How can an antibody bury a patch of greasy side chains without stranding the polar and charged groups among them? That is the problem posed by this site on a HicB family antitoxin, from a type II toxin-antitoxin system of an unclassified Limosilactobacillus. Every structure and outcome here reflects a computer model's view of the interface, not an experiment.

Target, possibly a single domain: MTKVKYAALLEHKDGEYQLTFPDVLDASARGETKDDALENAKLALAITLNDMITHYESLPQARSLADLQRRYGGKEIINVEVDLDAY

Starting antibody Fv: VH: QVQLQESGPGLVKPSETLSLTCTVSGGSIIGSYTFWGWIRQPPGKGLEWIGSIDYSRRTNYNPSLKSRVTISVDTSKNQFSLKMNSMTAADTAVYYCARELVMLYLGGEPRLVIFFDYWGQGTLVTVSS VL: QSALTQPPSVSGAPGQRVAISCTGSSANIGGGEYVHWYQQLPRTAPKLLIYGNSNRFSGVPDRFSGSQSGTSASLVITGLQPEDEADYFCQSLDSDLRMLVFGTGTKVTVL

A model of the two together, with the target as the first chain:
Amino acid sequence: MTKVKYAALLEHKDGEYQLTFPDVLDASARGETKDDALENAKLALAITLNDMITHYESLPQARSLADLQRRYGGKEIINVEVDLDAY
Amino acid sequence: QVQLQESGPGLVKPSETLSLTCTVSGGSIIGSYTFWGWIRQPPGKGLEWIGSIDYSRRTNYNPSLKSRVTISVDTSKNQFSLKMNSMTAADTAVYYCARELVMLYLGGEPRLVIFFDYWGQGTLVTVSS
Amino acid sequence: QSALTQPPSVSGAPGQRVAISCTGSSANIGGGEYVHWYQQLPRTAPKLLIYGNSNRFSGVPDRFSGSQSGTSASLVITGLQPEDEADYFCQSLDSDLRMLVFGTGTKVTVL
Repeated sequence: MTKVKYAALLEHKDGEYQLTFPDVLDASARGETKDDALENAKLALAITLNDMITHYESLPQARSLADLQRRYGGKEIINVEVDLDAY
Repeated sequence: QVQLQESGPGLVKPSETLSLTCTVSGGSIIGSYTFWGWIRQPPGKGLEWIGSIDYSRRTNYNPSLKSRVTISVDTSKNQFSLKMNSMTAADTAVYYCARELVMLYLGGEPRLVIFFDYWGQGTLVTVSS
Repeated sequence: QSALTQPPSVSGAPGQRVAISCTGSSANIGGGEYVHWYQQLPRTAPKLLIYGNSNRFSGVPDRFSGSQSGTSASLVITGLQPEDEADYFCQSLDSDLRMLVFGTGTKVTVL
């Protein structure tokens, strides 16, 4: 199992939940519920990271929750873990 | 138990195209985090990576060779191939195919670990009029 | 093209210790990219010896060991045997160019 973890910013705007990854800029997701957005975010993260792996790109460093809270205070920040082998 | 074998002509005329095929046996060419690579070695000299391909046709090429190299895969035949255009005497080398493993090490920072665990025996390609 | 720099040759008597250096740059070894080592016996294909700086591939004797520090890696052979006479190549990822790079090669001679 190859499990990786990156923090996401969770926002609710325009009638939906949106997740973005400050450390994985090409990965983002939306959903009608938090759970839908989270599941879509795991898929988006896995796709983006697998694309980096297959093109010999170094994976981005995951910043600590504390570092991101200092930079993005006022937003909800959650850790998203994905098993790259599952995709 | 995976075995690789190169096949193709050993003599190529200047300006013509090299075409080599690698047949994989004892295992499937299909697999996640597995690439299939071409590496060459001029006589008495070092190793040069040419490029790699996976079963879904994602490719990586040596930038210095990319303009004249095409690597392809045929999963139904368990084979992958190299085409190299515009051959010159400088391209005379032993050409190897090899299995490339791509691993992710998760220590402090995630890092790609990319190496060749099984190699074909190599085939000499001479570029001569 | 960037190549990893190795000494052209090293030699030792049977039973002795030899070390082979592999020096790169911040784009590869110095940036934290792992180093792998291959043994090439005369007129044969390379064989994987060490991967991930220090992990011995299956069937490789424990007299072969690898390490990495700074911009360099090292392959050490202790208890040198006549069958260890071969060319040795290091290899790494160059993250700037997104390519695989080999060292210039080292011939080990057993005296």

Numbering is sequential along each chain. Binder residues carry VH or VL, and unprefixed residues belong to the target. Each round is compared with the parent, the best design so far.

## Round 1

Problem: What does VH N60→S/L112→W, in CDR-H2 and CDR-H3, do?

Solution: Predicted binding is sharply reduced. In the parent, VH N60 hydrogen-bonds to the T54 backbone and rests against Y56, while VH L112 covers I53 and Y56. The variant cannot be placed reliably. Serine may be too short, or tryptophan too bulky.

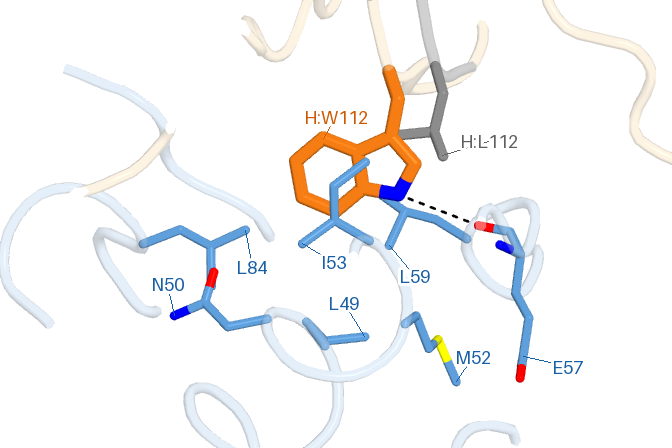
VH L112→W near target I53, E57 and L59, with the old side chain gray, the new one orange and target residues blue. Dashes in these pictures mark polar contacts in a single prediction; the text goes by what most predictions agree on, which may be fewer bonds.

## Round 2

Problem: How does VH I114→F/VL L100→D, in CDR-H3 and CDR-L3, fare?

Solution: The calculation strongly disfavors it. Both original side chains lie against Y56, and the variant has no dependable pose. A larger ring could crowd that tyrosine, and aspartate brings charge into greasy surroundings.

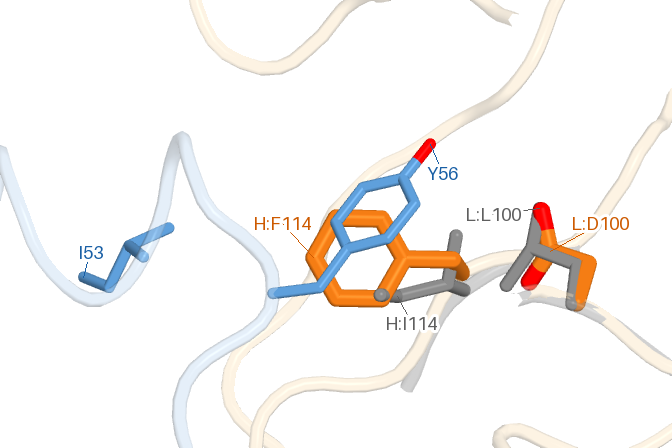
VH I114→F/VL L100→D laid onto the parent's pose, beside target I53 and Y56.

## Round 3

Problem: What follows from VH S32→Q/R58→N, in CDR-H1 and CDR-H2?

Solution: Computed binding goes up, and this becomes the parent. VH S32 has no lasting contact, whereas glutamine grazes N50, L84 and D85. VH N58 sits against T54 as arginine did. These small differences do not clearly explain the gain.

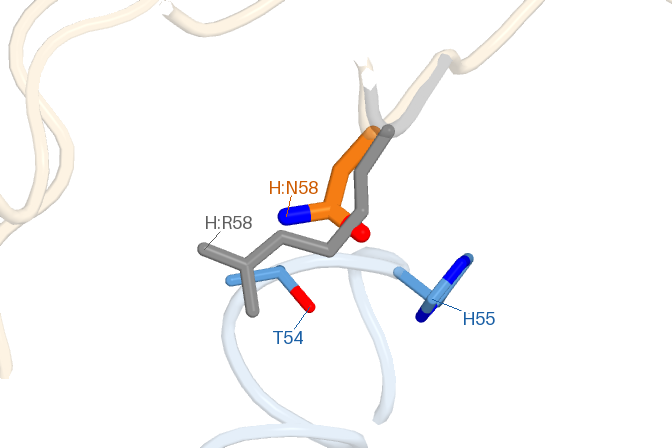
VH R58→N beside target T54 and H55.

## Round 4

Problem: What comes of VH F35→Q/VL R98→M, in CDR-H1 and CDR-L3?

Solution: This is expected to be a much weaker binder. VH Q35 trades phenylalanine's packing on T54 for a hydrogen bond to its backbone and contact with Y56. VL M98 still touches E57 but loses arginine's salt bridge to it, along with its Y56 contact. The new hydrogen bond apparently cannot offset these losses.

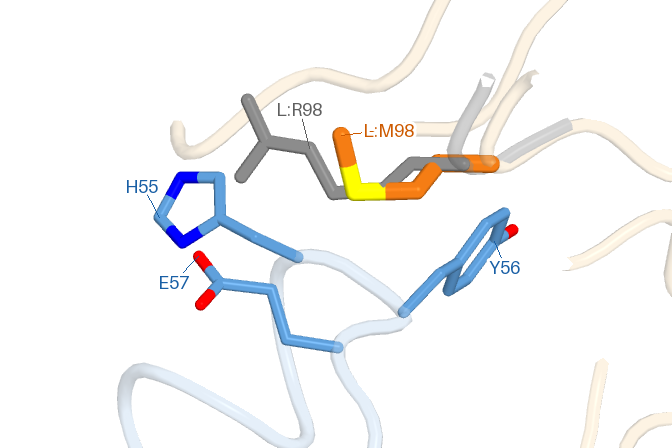
VL R98→M beside target H55, Y56 and E57.

## Round 5

Problem: Does VH L106→I/G108→L, in CDR-H3, make a difference?

Solution: Predicted binding is essentially unchanged, so the parent stays. Either side chain at VH 106 only skims K3 and V4, and neither residue at VH 108 engages the target. Added grease seems to earn nothing without a surface to cover.

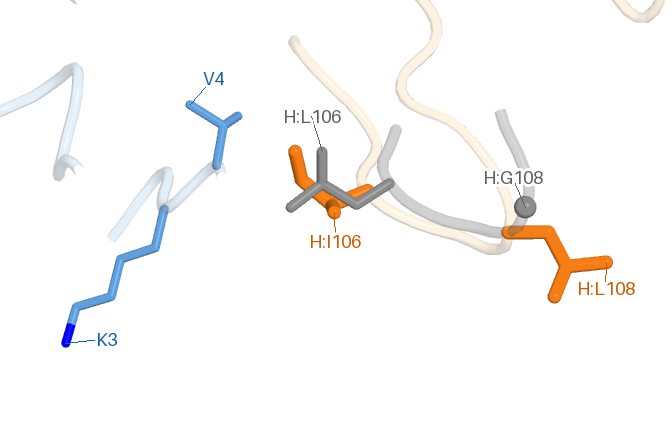
VH L106→I/G108→L near target K3 and V4.

## Round 6

Problem: What about VH Y105→D/E109→P, in the same loop?

Solution: The calculation favors it, and both swaps carry forward. VH 105 makes no steady contact before or after, and VH P109 meets Q61 as glutamate did. However, VH L106 now settles onto V4. Proline restricts the backbone and may help shape the loop, though neither swap is tested alone.

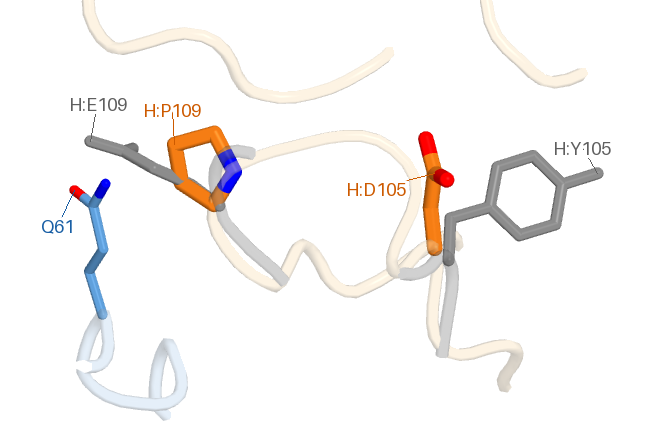
VH Y105→D/E109→P with target Q61.

## Round 7

Problem: How does the calculation view VH F35→Y/N58→D, in CDR-H1 and CDR-H2?

Solution: Computed binding goes down steeply. VH F35 presses on T54, but tyrosine hardly reaches it. VH D58 keeps asparagine's T54 contact while adding a negative charge. The extra hydroxyl may displace the ring, or the charge may be costly to bury.

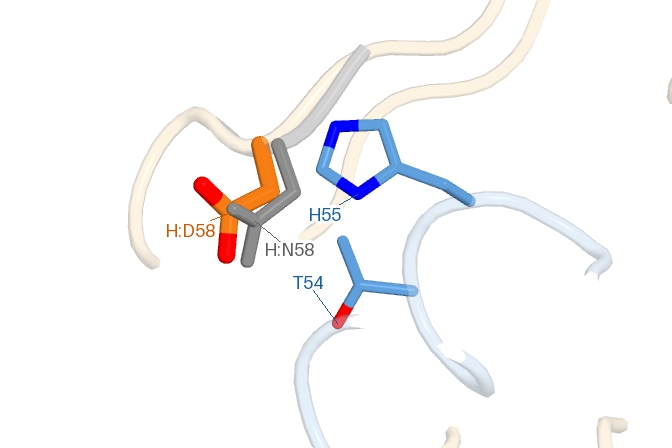
VH N58→D beside target T54 and H55.

## Round 8

Problem: Where does VH L106→Y/I114→F, in CDR-H3, lead?

Solution: The pair is predicted to diminish binding greatly. VH L106 lies on V4 and VH I114 on Y56, but with rings at both positions no convincing pose emerges. VH I114→F also features in round 2, making it the likelier culprit, though it is never isolated.

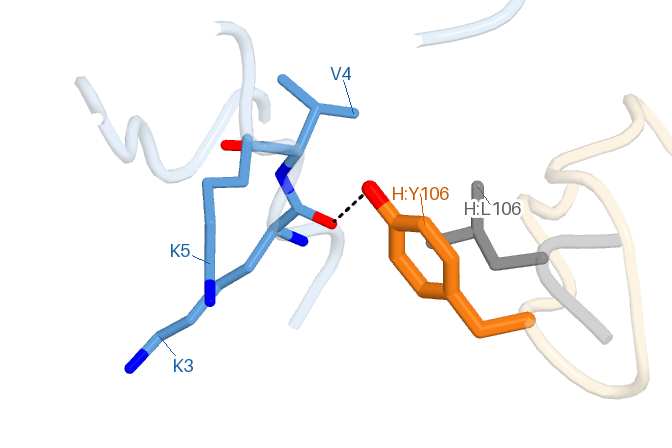
VH L106→Y near target K3, V4 and K5.

## Round 9

Problem: What is the effect of VH E100→Y/P110→M, in CDR-H3?

Solution: Predicted binding is heavily reduced. VH Y100 keeps glutamate's hydrogen bond to Y56 and also packs against it. VH M110 retains proline's L59 contact and reaches Y6. Elsewhere, VH L112 picks up E57 while VH L106 leaves V4. The contacts explain little here, though losing proline may loosen the loop.

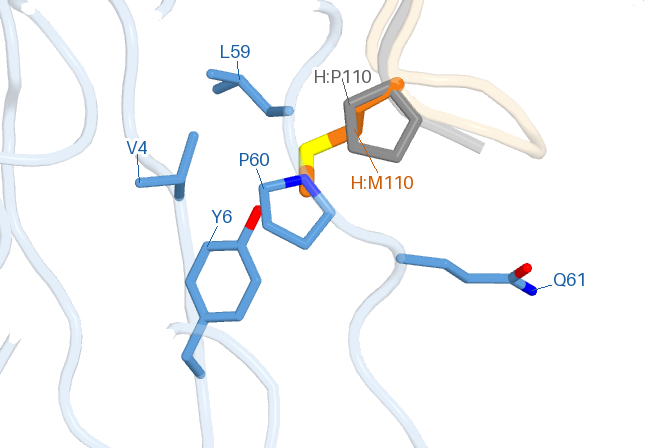
VH P110→M among target V4, Y6, L59 and Q61.

## Round 10

Problem: How does VH Y33→T/N58→L, in CDR-H1 and CDR-H2, compare?

Solution: A weaker binder is expected. VH Y33 hydrogen-bonds to N50 and covers I53, while the shorter threonine does neither. VH L58 keeps asparagine's T54 contact and adds H55, which seemingly does not compensate.

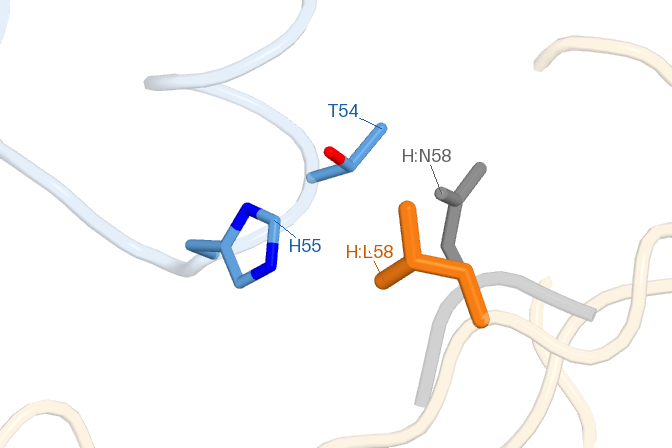
VH N58→L beside target T54 and H55.

## Round 11

Problem: What happens with VH Q32→K/V102→I, in CDR-H1 and CDR-H3?

Solution: Predicted binding is improved, giving a new parent. Where VH Q32 only brushes L84, D85 and Y87, lysine lies against D85 and hydrogen-bonds to the Y87 backbone. Its positive charge plausibly suits this acidic end of the target. VH V102 just grazes I53, whereas the larger isoleucine packs against Y56. VH P110 also gains Q61.

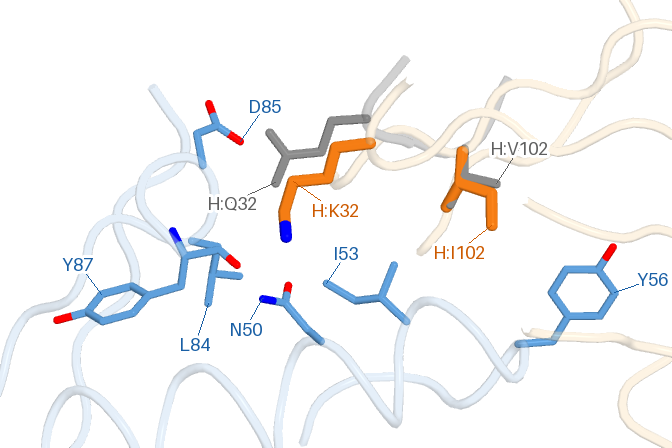
VH Q32→K/V102→I with target I53, Y56, D85 and Y87.

## Round 12

Problem: What does VH K32→Q/Y33→F, in CDR-H1, bring?

Solution: Computed binding goes down. VH Q32 exchanges lysine's D85 and Y87 contacts for a hydrogen bond to the L84 backbone. VH F33 touches N50, I53 and L84 but lacks the hydroxyl to hydrogen-bond with N50. Either the lost charge or the lost hydroxyl could be responsible.

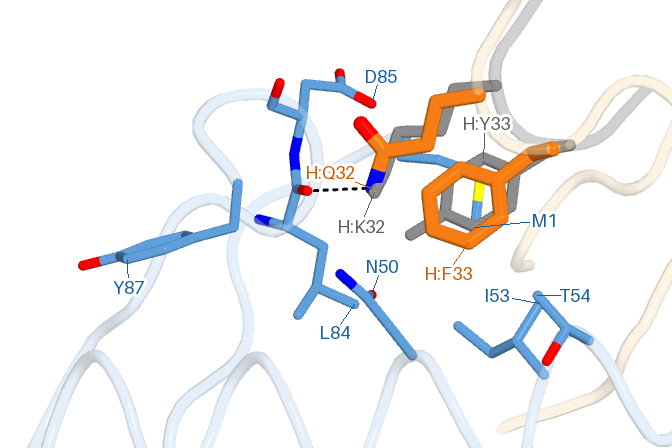
VH K32→Q/Y33→F among target N50, I53, L84, D85 and Y87.

## Round 13

Problem: How does VH Y33→Q/L112→A, in CDR-H1 and CDR-H3, turn out?

Solution: It is heavily disfavored by the calculation. VH Q33 hydrogen-bonds to D85, abandoning N50 and I53, and VH A112 falls short of I53 and Y56. VH K32 shifts to the D85 backbone and VH L104 reaches I53, but VH N58 loses T54 and VH I102 loses Y56. Removing so much bulk probably unsettles the wider interface.

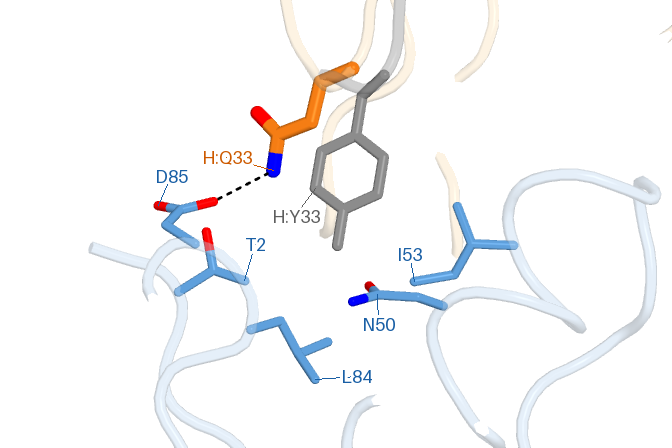
VH Y33→Q near target N50, I53 and D85.

## Round 14

Problem: What results from VH K32→Q/E100→D, in CDR-H1 and CDR-H3?

Solution: A much weaker binder is predicted. VH Q32 only skims the region where lysine holds D85 and Y87. VH D100 keeps the hydrogen bond to Y56 but no longer packs there, plausibly because it is a carbon shorter. VH P110 also loses Q61. New contacts from VH N60 to H55, VH I102 to I53 and VL E33 to S58 apparently cannot compensate.

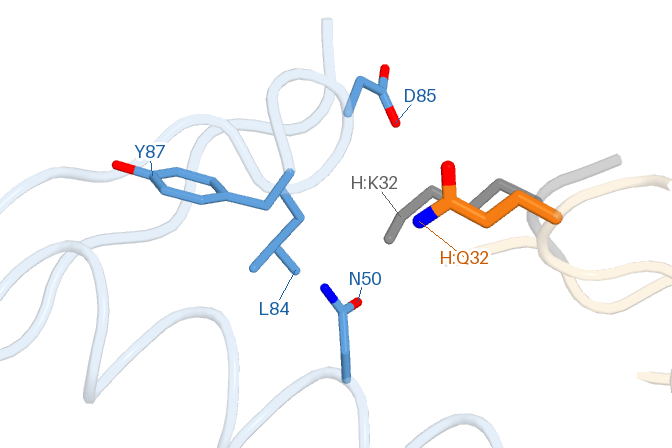
VH K32→Q near target N50, L84, D85 and Y87.

## Round 15

Problem: What does VH P110→I/VL L100→I, in CDR-H3 and CDR-L3, change?

Solution: Predicted binding is reduced. VL I100 meets Y56 as leucine does. VH I110 keeps proline's L59 contact but trades Q61 for V4, while VH L104 moves from L59 to I53 and VH L106 from V4 to T2. As in round 9, replacing proline may disturb the loop's fit.

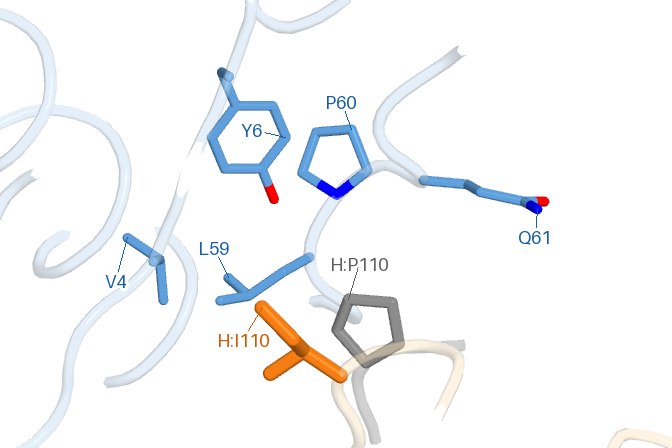
VH P110→I among target V4, Y6, L59 and Q61.

## What the target wants

The best design comes from round 11 and carries VH S32→K/R58→N/V102→I/Y105→D/E109→P. It is predicted to bind far better than the start, with a confidently modelled interface.

Final sequence: VH: QVQLQESGPGLVKPSETLSLTCTVSGGSIIGKYTFWGWIRQPPGKGLEWIGSIDYSRNTNYNPSLKSRVTISVDTSKNQFSLKMNSMTAADTAVYYCARELIMLDLGGPPRLVIFFDYWGQGTLVTVSS VL: QSALTQPPSVSGAPGQRVAISCTGSSANIGGGEYVHWYQQLPRTAPKLLIYGNSNRFSGVPDRFSGSQSGTSASLVITGLQPEDEADYFCQSLDSDLRMLVFGTGTKVTVL

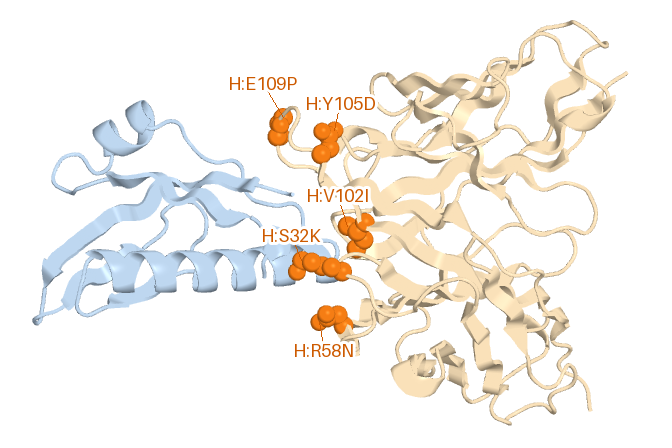
The final complex, with the target pale blue, the binder pale orange and side chains that differ from the start as orange spheres.

The interface centers on target Y56. The predictions favor surrounding it with medium-sized aliphatic side chains at VH I102, L112 and I114 and VL L93 and L100, alongside framework VH W49, with VH E100 supplying a hydrogen bond.

On the neighboring helix, they favor VH Y33, whose hydroxyl meets N50 and whose ring covers I53. T54 is served by the nonpolar ring of VH F35 and the neutral amides of VH N58 and N60. At the edges, positive VH K32 and VL R98 suit D85 and E57. Prolines at VH 109 and 110 accompany a loop that lays VH L104, L106 and P110 across T2, V4, L59 and Q61.

Because every swap is paired with another, individual preferences remain inferences. The predictions generally disfavor bulky rings or new charge around Y56, shortening side chains that contact it, removing the positive charges, and replacing VH Y33, F35 or P110.